Mutating a nanobody against an OmpR family regulator

The starting nanobody sat against a mostly helical surface of its target, a DNA-binding response regulator of the OmpR family from Paracoccaceae. All structures and outcomes described here are computed predictions, and none was checked at the bench.

Target sequence: MWGSRSISPRSRRGSGLMCAGATAAGATEVGLGALRVDLAGRRVYGPGGEVRLTAREWAVLALLVAARGRVQSRAMLEDALYSFDEEIAGNAVEVYVSRLRGKLGADVIETRRGLGYLVR

Starting nanobody: QVQLVESGGGLVQPGGSLRLSCAASRSIASFVEYGWYRQAPGKERESVASHIYDVIINYADSVKGRFTISRDNAKNTVYLQMNSLKPEDTAVYYCTTRLPGRRSGSWGQGTQVTVSS

Predicted starting complex, target first:
């Protein structure tokens, strides 16, 4: 840069200005153990690359990740599933949690007995 | 029961923009789902955009990158910003919402959008 000889007194952050325009992409990833969850892109990545989820599996995971650290009741997760199917089985939440554990790891989703589910 | 009133439709040139509004009769902060559907003459009603718990956002492929759904809880209003409008976007647009524990939602009466040169 022509002005980079800019004699301006040095700052310990002299290169910090260059990042202003370059950081616009992909900032919504959430780390979850060995997983990376991209809420905006609706994708999840494990150590071996992207893990494909169905729309209903994604809905359950996304709600748990958005409320990370807080228990989400079975009723709330069930409510979200109504948006995908007018008829859902009485144990649908349990089914999708089991499928997510199979795809993402047994310890990704914690059961809080009598209260619901969470991710850390 | 939730009453929904859509507004902001009209006639617009191709490439133009419109913002649809949907005023709700009760607090929208409690909605599990809110969204927009449309129905063109002779076609089935189709989903355009929806939000579930403000976490899950869905758009029809035909509108991705052009339409944006949002809400303003203080005004009890849901919005659909429609940019780069095309003649195939011509339809009656309906606002929908769903409350916790309900299997189906409420619908507004619709607002006409016409994209024509």

With each chain numbered sequentially, CDR2 supplied the hydrophobic contacts. Its Val55 and Ile56 together covered target Ala59, Ala62, Leu63 and Ala66, while its Ile52 lay against Ala80, Ser83 and Phe84. Binder Tyr53 rested on target Leu63, Met76, Asp79 and Ala80 and hydrogen-bonded to Asp79. Binder Glu33 in CDR1 and Arg98, Gly101 and Arg103 in CDR3 added hydrogen bonds around target Asp79, Tyr82 and Ser83. Each step mutated the best design so far, the parent.

Step 1. With V55P, I56P and I57L, the binder was predicted to grip the target far worse. No reliable pose emerged. Consecutive prolines replaced the CDR2 side chains covering the target helix from Ala59 to Ala66 and may have distorted the loop, though the three mutations could not be separated.

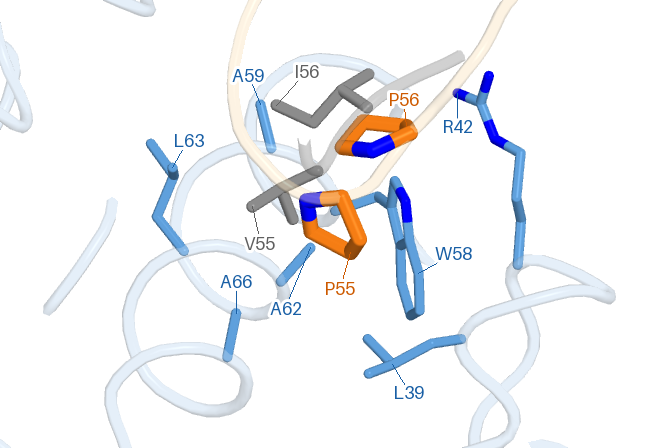
V55P and I56P overlaid on the parent's pose near target Ala59, Ala62, Leu63 and Ala66, with old side chains gray, new ones orange and target residues blue. These views use one predicted model apiece and draw its polar contacts as dashes; some don't hold up in repeat predictions, and the text doesn't count them.

Step 2. For the Y53F variant, predicted affinity held steady. Phenylalanine kept the packing against target Leu63, Met76, Asp79 and Ala80 but lost the hydrogen bond to Asp79. The hydroxyl therefore seemed dispensable, although new contacts from binder Glu33, Ser50 and Asn58 to target Arg13 may have compensated. The parent was retained.

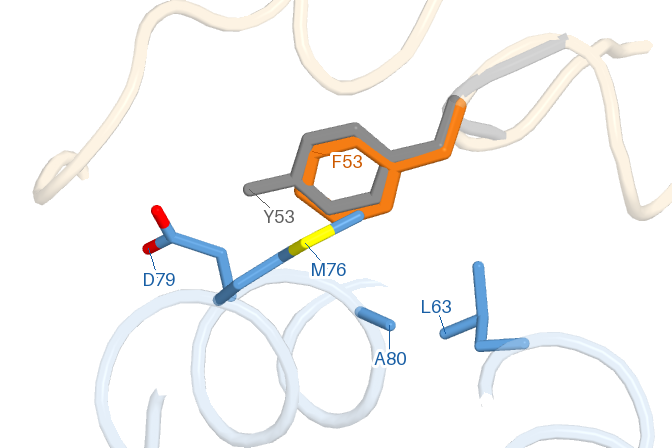
Y53F with target Leu63, Met76, Asp79 and Ala80, the old binder laid onto the new pose.

Step 3. The Y53D and G101I variant was expected to bind far more weakly than the parent. The model could not place it with confidence. Aspartate removed the ring and would bring a negative charge near target Asp79, while isoleucine could strain CDR3 where the Gly101 backbone had bonded to that same residue. Either might have sufficed.

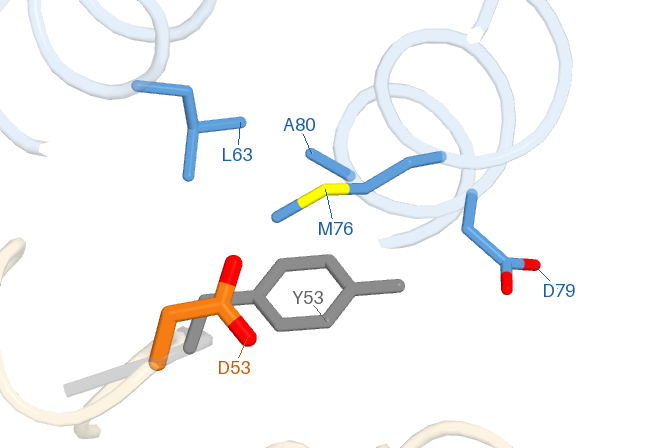
Y53D overlaid on the parent's pose beside target Leu63, Met76, Asp79 and Ala80.

Step 4. In silico, I57P looked like an upgrade. Binder Ile57 had made no lasting contact, whereas the backbone of Pro57 hydrogen-bonded to target Arg42, on a strand. The pose shifted, and binder Tyr53 let go of target Asp79. Proline plausibly held CDR2 in a shape that presented its carbonyl to the arginine. This became the parent.

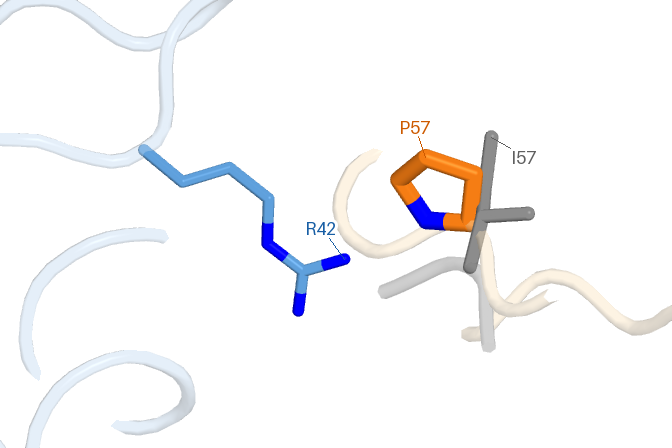
I57P and target Arg42.

Step 5. With P100H, the modelled grip was worse. In CDR3, Pro100 had only grazed target Asp79; histidine packed against it and made a hydrogen bond, and in the shifted pose binder Asn58 bonded to target Arg42. The added contacts did not explain the decline, but losing proline's restraint on the loop might.

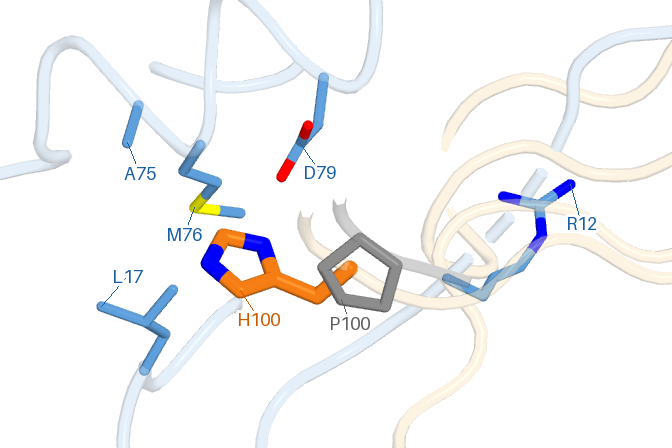
P100H near target Ala75, Met76 and Asp79, the old binder laid onto the new pose.

Step 6. For the S30G and S104K variant, computed affinity improved. The pose moved, but neither position, in CDR1 and CDR3 respectively, held a steady target contact before or after. The contacts thus offered no explanation, and neither mutation could be credited alone. Both were carried forward.

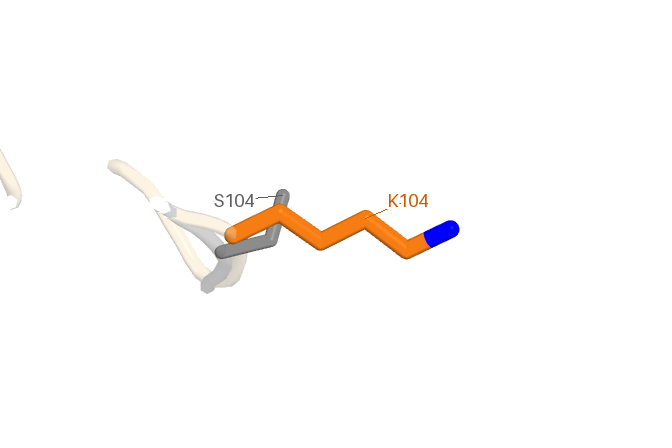
S104K, with no target residue close enough to be drawn.

Step 7. The V55L and P100R variant was predicted to bind much more weakly than the parent. It had no dependable pose. Leucine may have been too long for valine's place against target Ala62, Leu63 and Ala66, but the CDR3 proline was lost too, leaving the cause ambiguous.

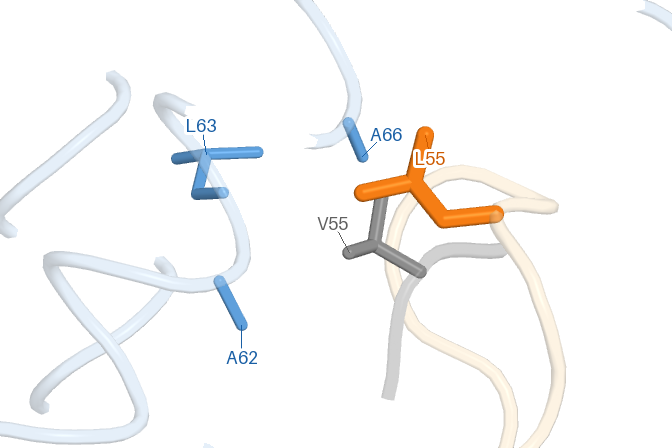
V55L with target Ala62, Leu63 and Ala66.

Step 8. N58D came out of the calculation as a major downgrade. Binder Asn58 had only brushed target Arg42, and although a carboxylate might be expected to pair with arginine, no convincing complex formed. That marginal contact did not account for so large a loss in this parent.

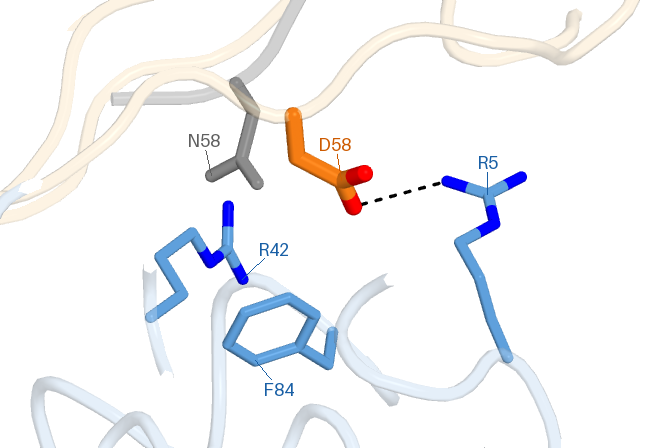
N58D with target Arg5, Arg42 and Phe84.

Step 9. With P100M, the binder was expected to hold the target far less well. Its placement became uncertain, even though binder Pro100 had scarcely touched target Asp79. Taken with the histidine result, this suggested that proline mattered for shaping CDR3, a job that flexible methionine could not do.

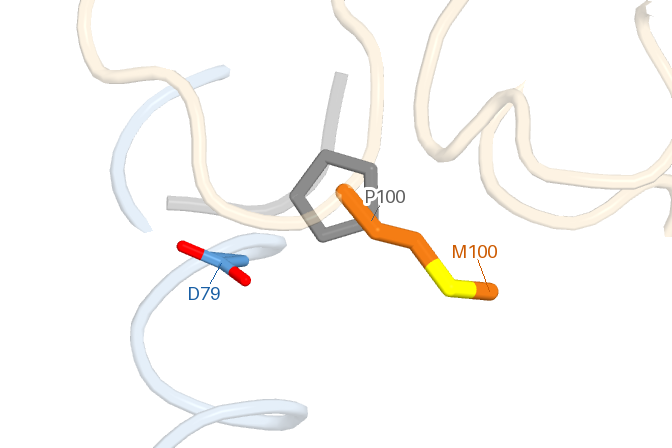
P100M overlaid on the parent's pose next to target Asp79.

Step 10. For the V32G, V55Y and P57S variant, predicted affinity fell steeply. No trustworthy pose remained. Glycine removed the CDR1 side chain that by then rested on target Asp79, tyrosine put a large ring where valine had fitted against the target helix, and serine freed the backbone that had bonded to target Arg42. Any of these could have contributed.

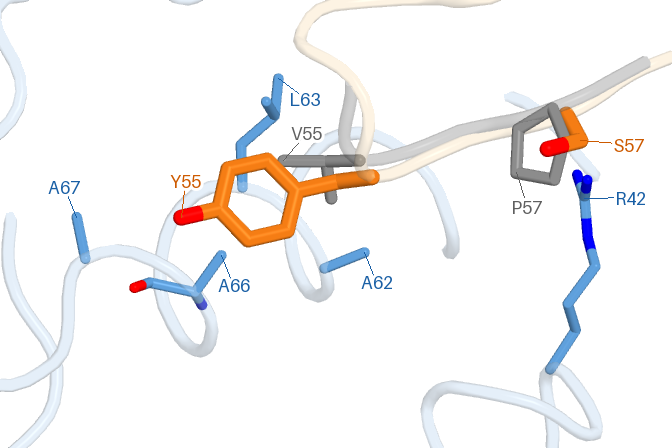
V55Y and P57S overlaid on the parent's pose near target Arg42, Ala62, Leu63 and Ala66.

Step 11. The V32T and N58I variant was modelled as binding far more weakly than the parent. It found no settled position. Threonine added a hydroxyl where valine had packed against target Asp79, and isoleucine placed a greasy side chain near target Arg42. Their separate costs were unknown.

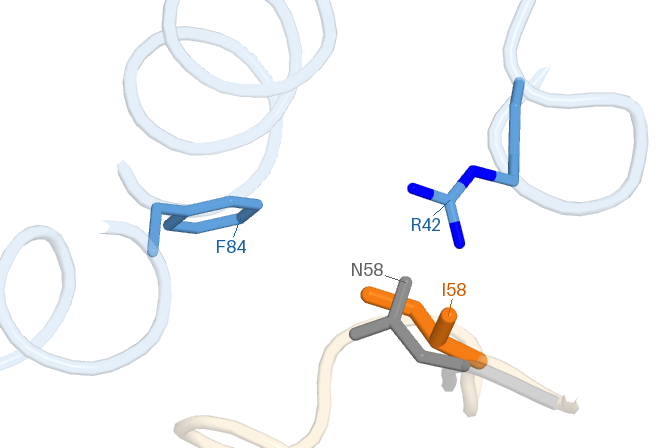
N58I overlaid on the parent's pose with target Arg42 and Phe84.

Step 12. In silico, I52W, R98N and R103L together looked like a severe downgrade. The complex could not be modelled reliably. Tryptophan may have crowded isoleucine's site on target Ala80, Ser83 and Phe84. The other mutations removed both CDR3 arginines that had lain against target Tyr82, and whose long side chains had reached Asp79, Tyr82 and Ser83 for hydrogen bonds.

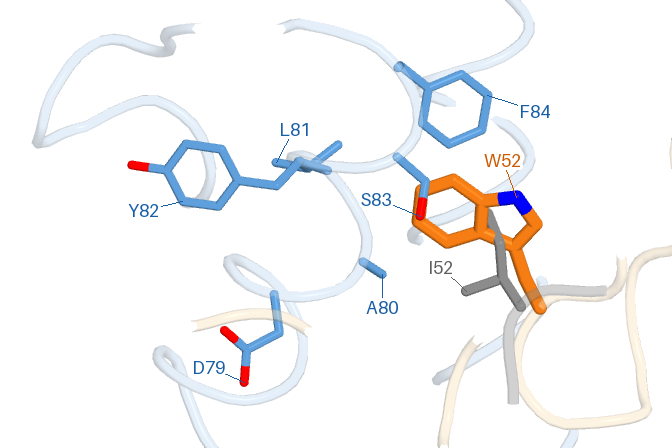
I52W overlaid on the parent's pose beside target Ala80, Ser83 and Phe84.

Step 13. With F31V, H51D and N58D, the binder was predicted to grip far better. Binder positions 31 and 51 made no steady contact before or after, and Asp58 still only skimmed target Arg42. The pose shifted, and binder Tyr53 left target Ala80. These contacts did not explain the gain. Since N58D alone had fared badly, its effect apparently depended on the accompanying mutations, perhaps through loop shape. All three entered the parent.

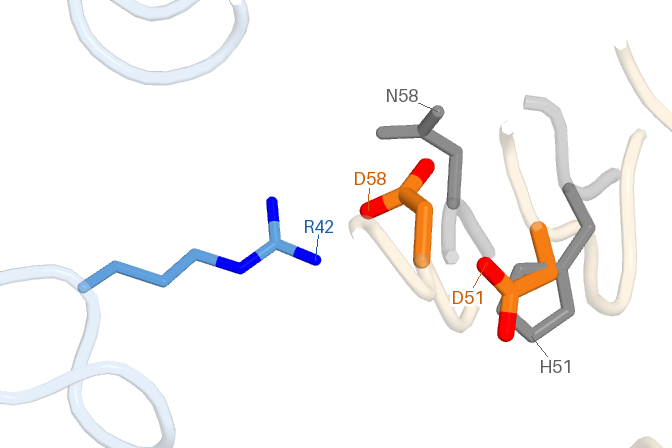
N58D and H51D with target Arg42.

Step 14. For the D54V variant, computed affinity declined sharply. Binder Asp54 had no steady target contact, yet valine left no credible pose. Aspartate often stabilizes turns by bonding to nearby backbone, and it may have done so here, between the contact residues Tyr53 and Val55 of CDR2.

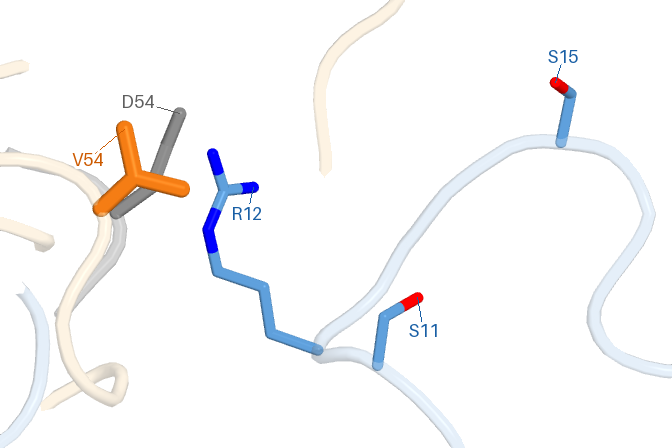
D54V with target Ser11, Arg12 and Ser15.

Step 15. The D54E variant was also expected to bind far more weakly than the parent. The pose shifted, and glutamate, like aspartate, made no persistent contact. Keeping the charge was not enough, which suggested that the loop depended on aspartate's shorter geometry.

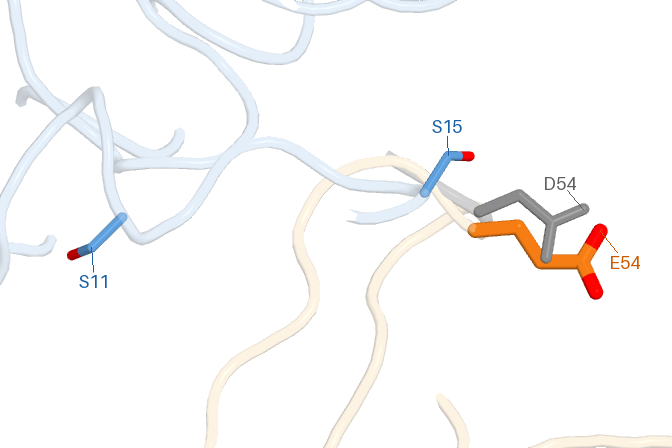
D54E with target Ser11 and Ser15.

Step 16. I56Y looked like a large downgrade in the model. Isoleucine had sat on target Ala59 and Leu63. Tyrosine kept Ala59, reached Arg12, Trp58 and Phe84, and packed against and hydrogen-bonded to Arg42, but left Leu63. As the pose shifted, binder Tyr53 regained target Ala80, while binder Val55 lost Ala66. The ring seemed to have pried CDR2 out of its close fit on the helix, a cost its extra contacts did not repay.

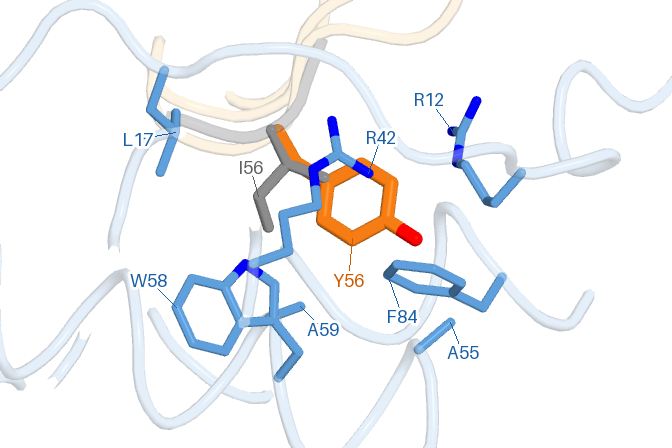
I56Y among target Arg12, Arg42, Trp58, Ala59 and Phe84, the old binder laid onto the new pose.

Step 17. With Y53W, D54S and R98Q, the predicted grip was much poorer. No pose was well supported. Binder Tyr53 had by then packed on target Leu63 and Met76 and bonded to the Met76 backbone, an arrangement tryptophan might not fit. The variant also gave up the sensitive Asp54 and the arginine bridging target Asp79, Tyr82 and Ser83, so no single cause stood out.

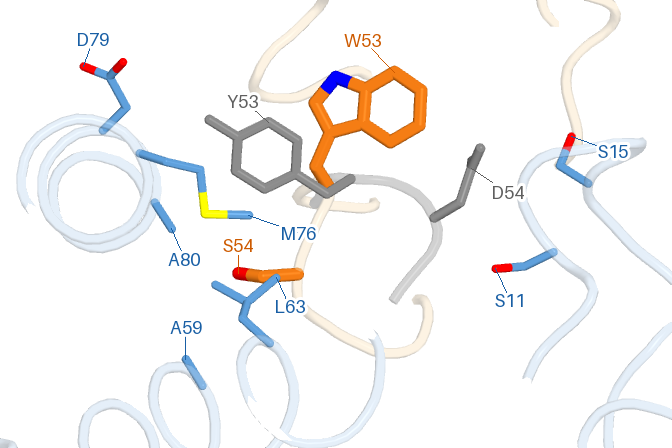
Y53W and D54S overlaid on the parent's pose near target Ser11, Ser15, Leu63 and Met76.

Step 18. For the E33D, V55T and R98T variant, modelled affinity dropped a long way. Docking became uncertain. The shorter side chains at binder positions 33 and 98 may both have fallen short of target Ser83, while threonine at 55 brought a hydroxyl onto the nonpolar patch of Ala62, Leu63 and Ala66.

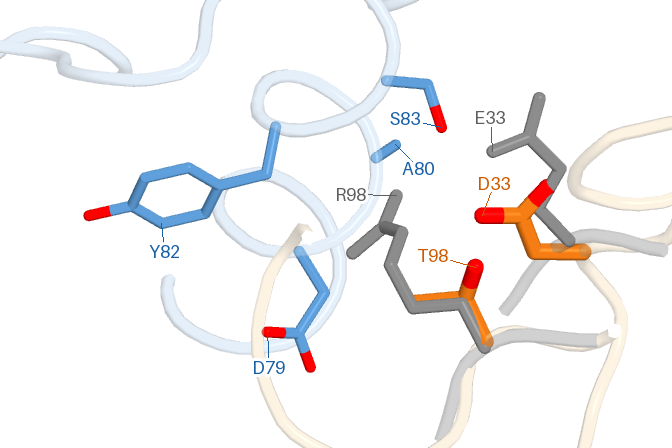
R98T and E33D overlaid on the parent's pose with target Asp79, Tyr82 and Ser83.

Step 19. The V55I and D58S variant was predicted to bind more weakly than the parent. Isoleucine kept valine's contacts with target Ala62, Leu63 and Ala66, and serine, like aspartate, lay at the fringe of target Arg42. The pose shifted, perhaps from added bulk or lost charge, but the contacts did not distinguish these.

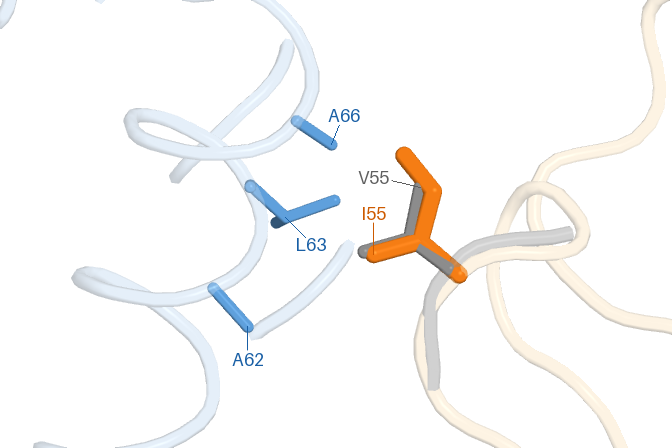
V55I with target Ala62, Leu63 and Ala66.

The best design was the one from step 13, carrying S30G, F31V, H51D, I57P, N58D and S104K. It had a confidently modelled interface and was predicted to bind far better than the starting nanobody.

Final nanobody: QVQLVESGGGLVQPGGSLRLSCAASRSIAGVVEYGWYRQAPGKERESVASDIYDVIPDYADSVKGRFTISRDNAKNTVYLQMNSLKPEDTAVYYCTTRLPGRRKGSWGQGTQVTVSS

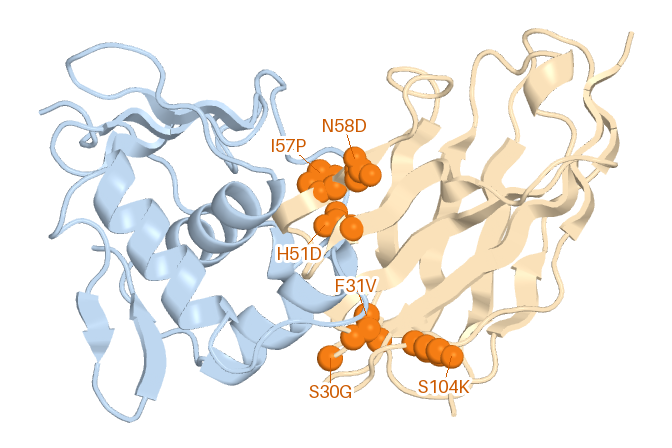
The final complex, with the target pale blue, the binder pale orange and side chains that differ from the start as orange spheres.

For this target, the predictions favored compact hydrophobic side chains in CDR2: Val55 and Ile56 on the helix around target Leu63, and Ile52 against target Ala80, Ser83 and Phe84. Binder position 53 suited an aromatic ring over target Leu63 and Met76, with phenylalanine matching tyrosine in the starting design. Proline at 57 was favored, its backbone bonding to target Arg42. Around target Asp79, Tyr82 and Ser83, the best design kept Val32 for packing, the Gly101 backbone, and the long hydrogen-bonding side chains of Glu33, Arg98 and Arg103, although none of these was mutated alone.

The predictions disfavored replacing binder Asp54 or Pro100, which probably shaped their loops despite making little contact, and putting a bulky ring at 56. Every variant that altered Val55 also fared worse, though always with other mutations present. Asp58 was favored only in company with Val31 and Asp51, and extra contacts alone were a poor guide to predicted binding.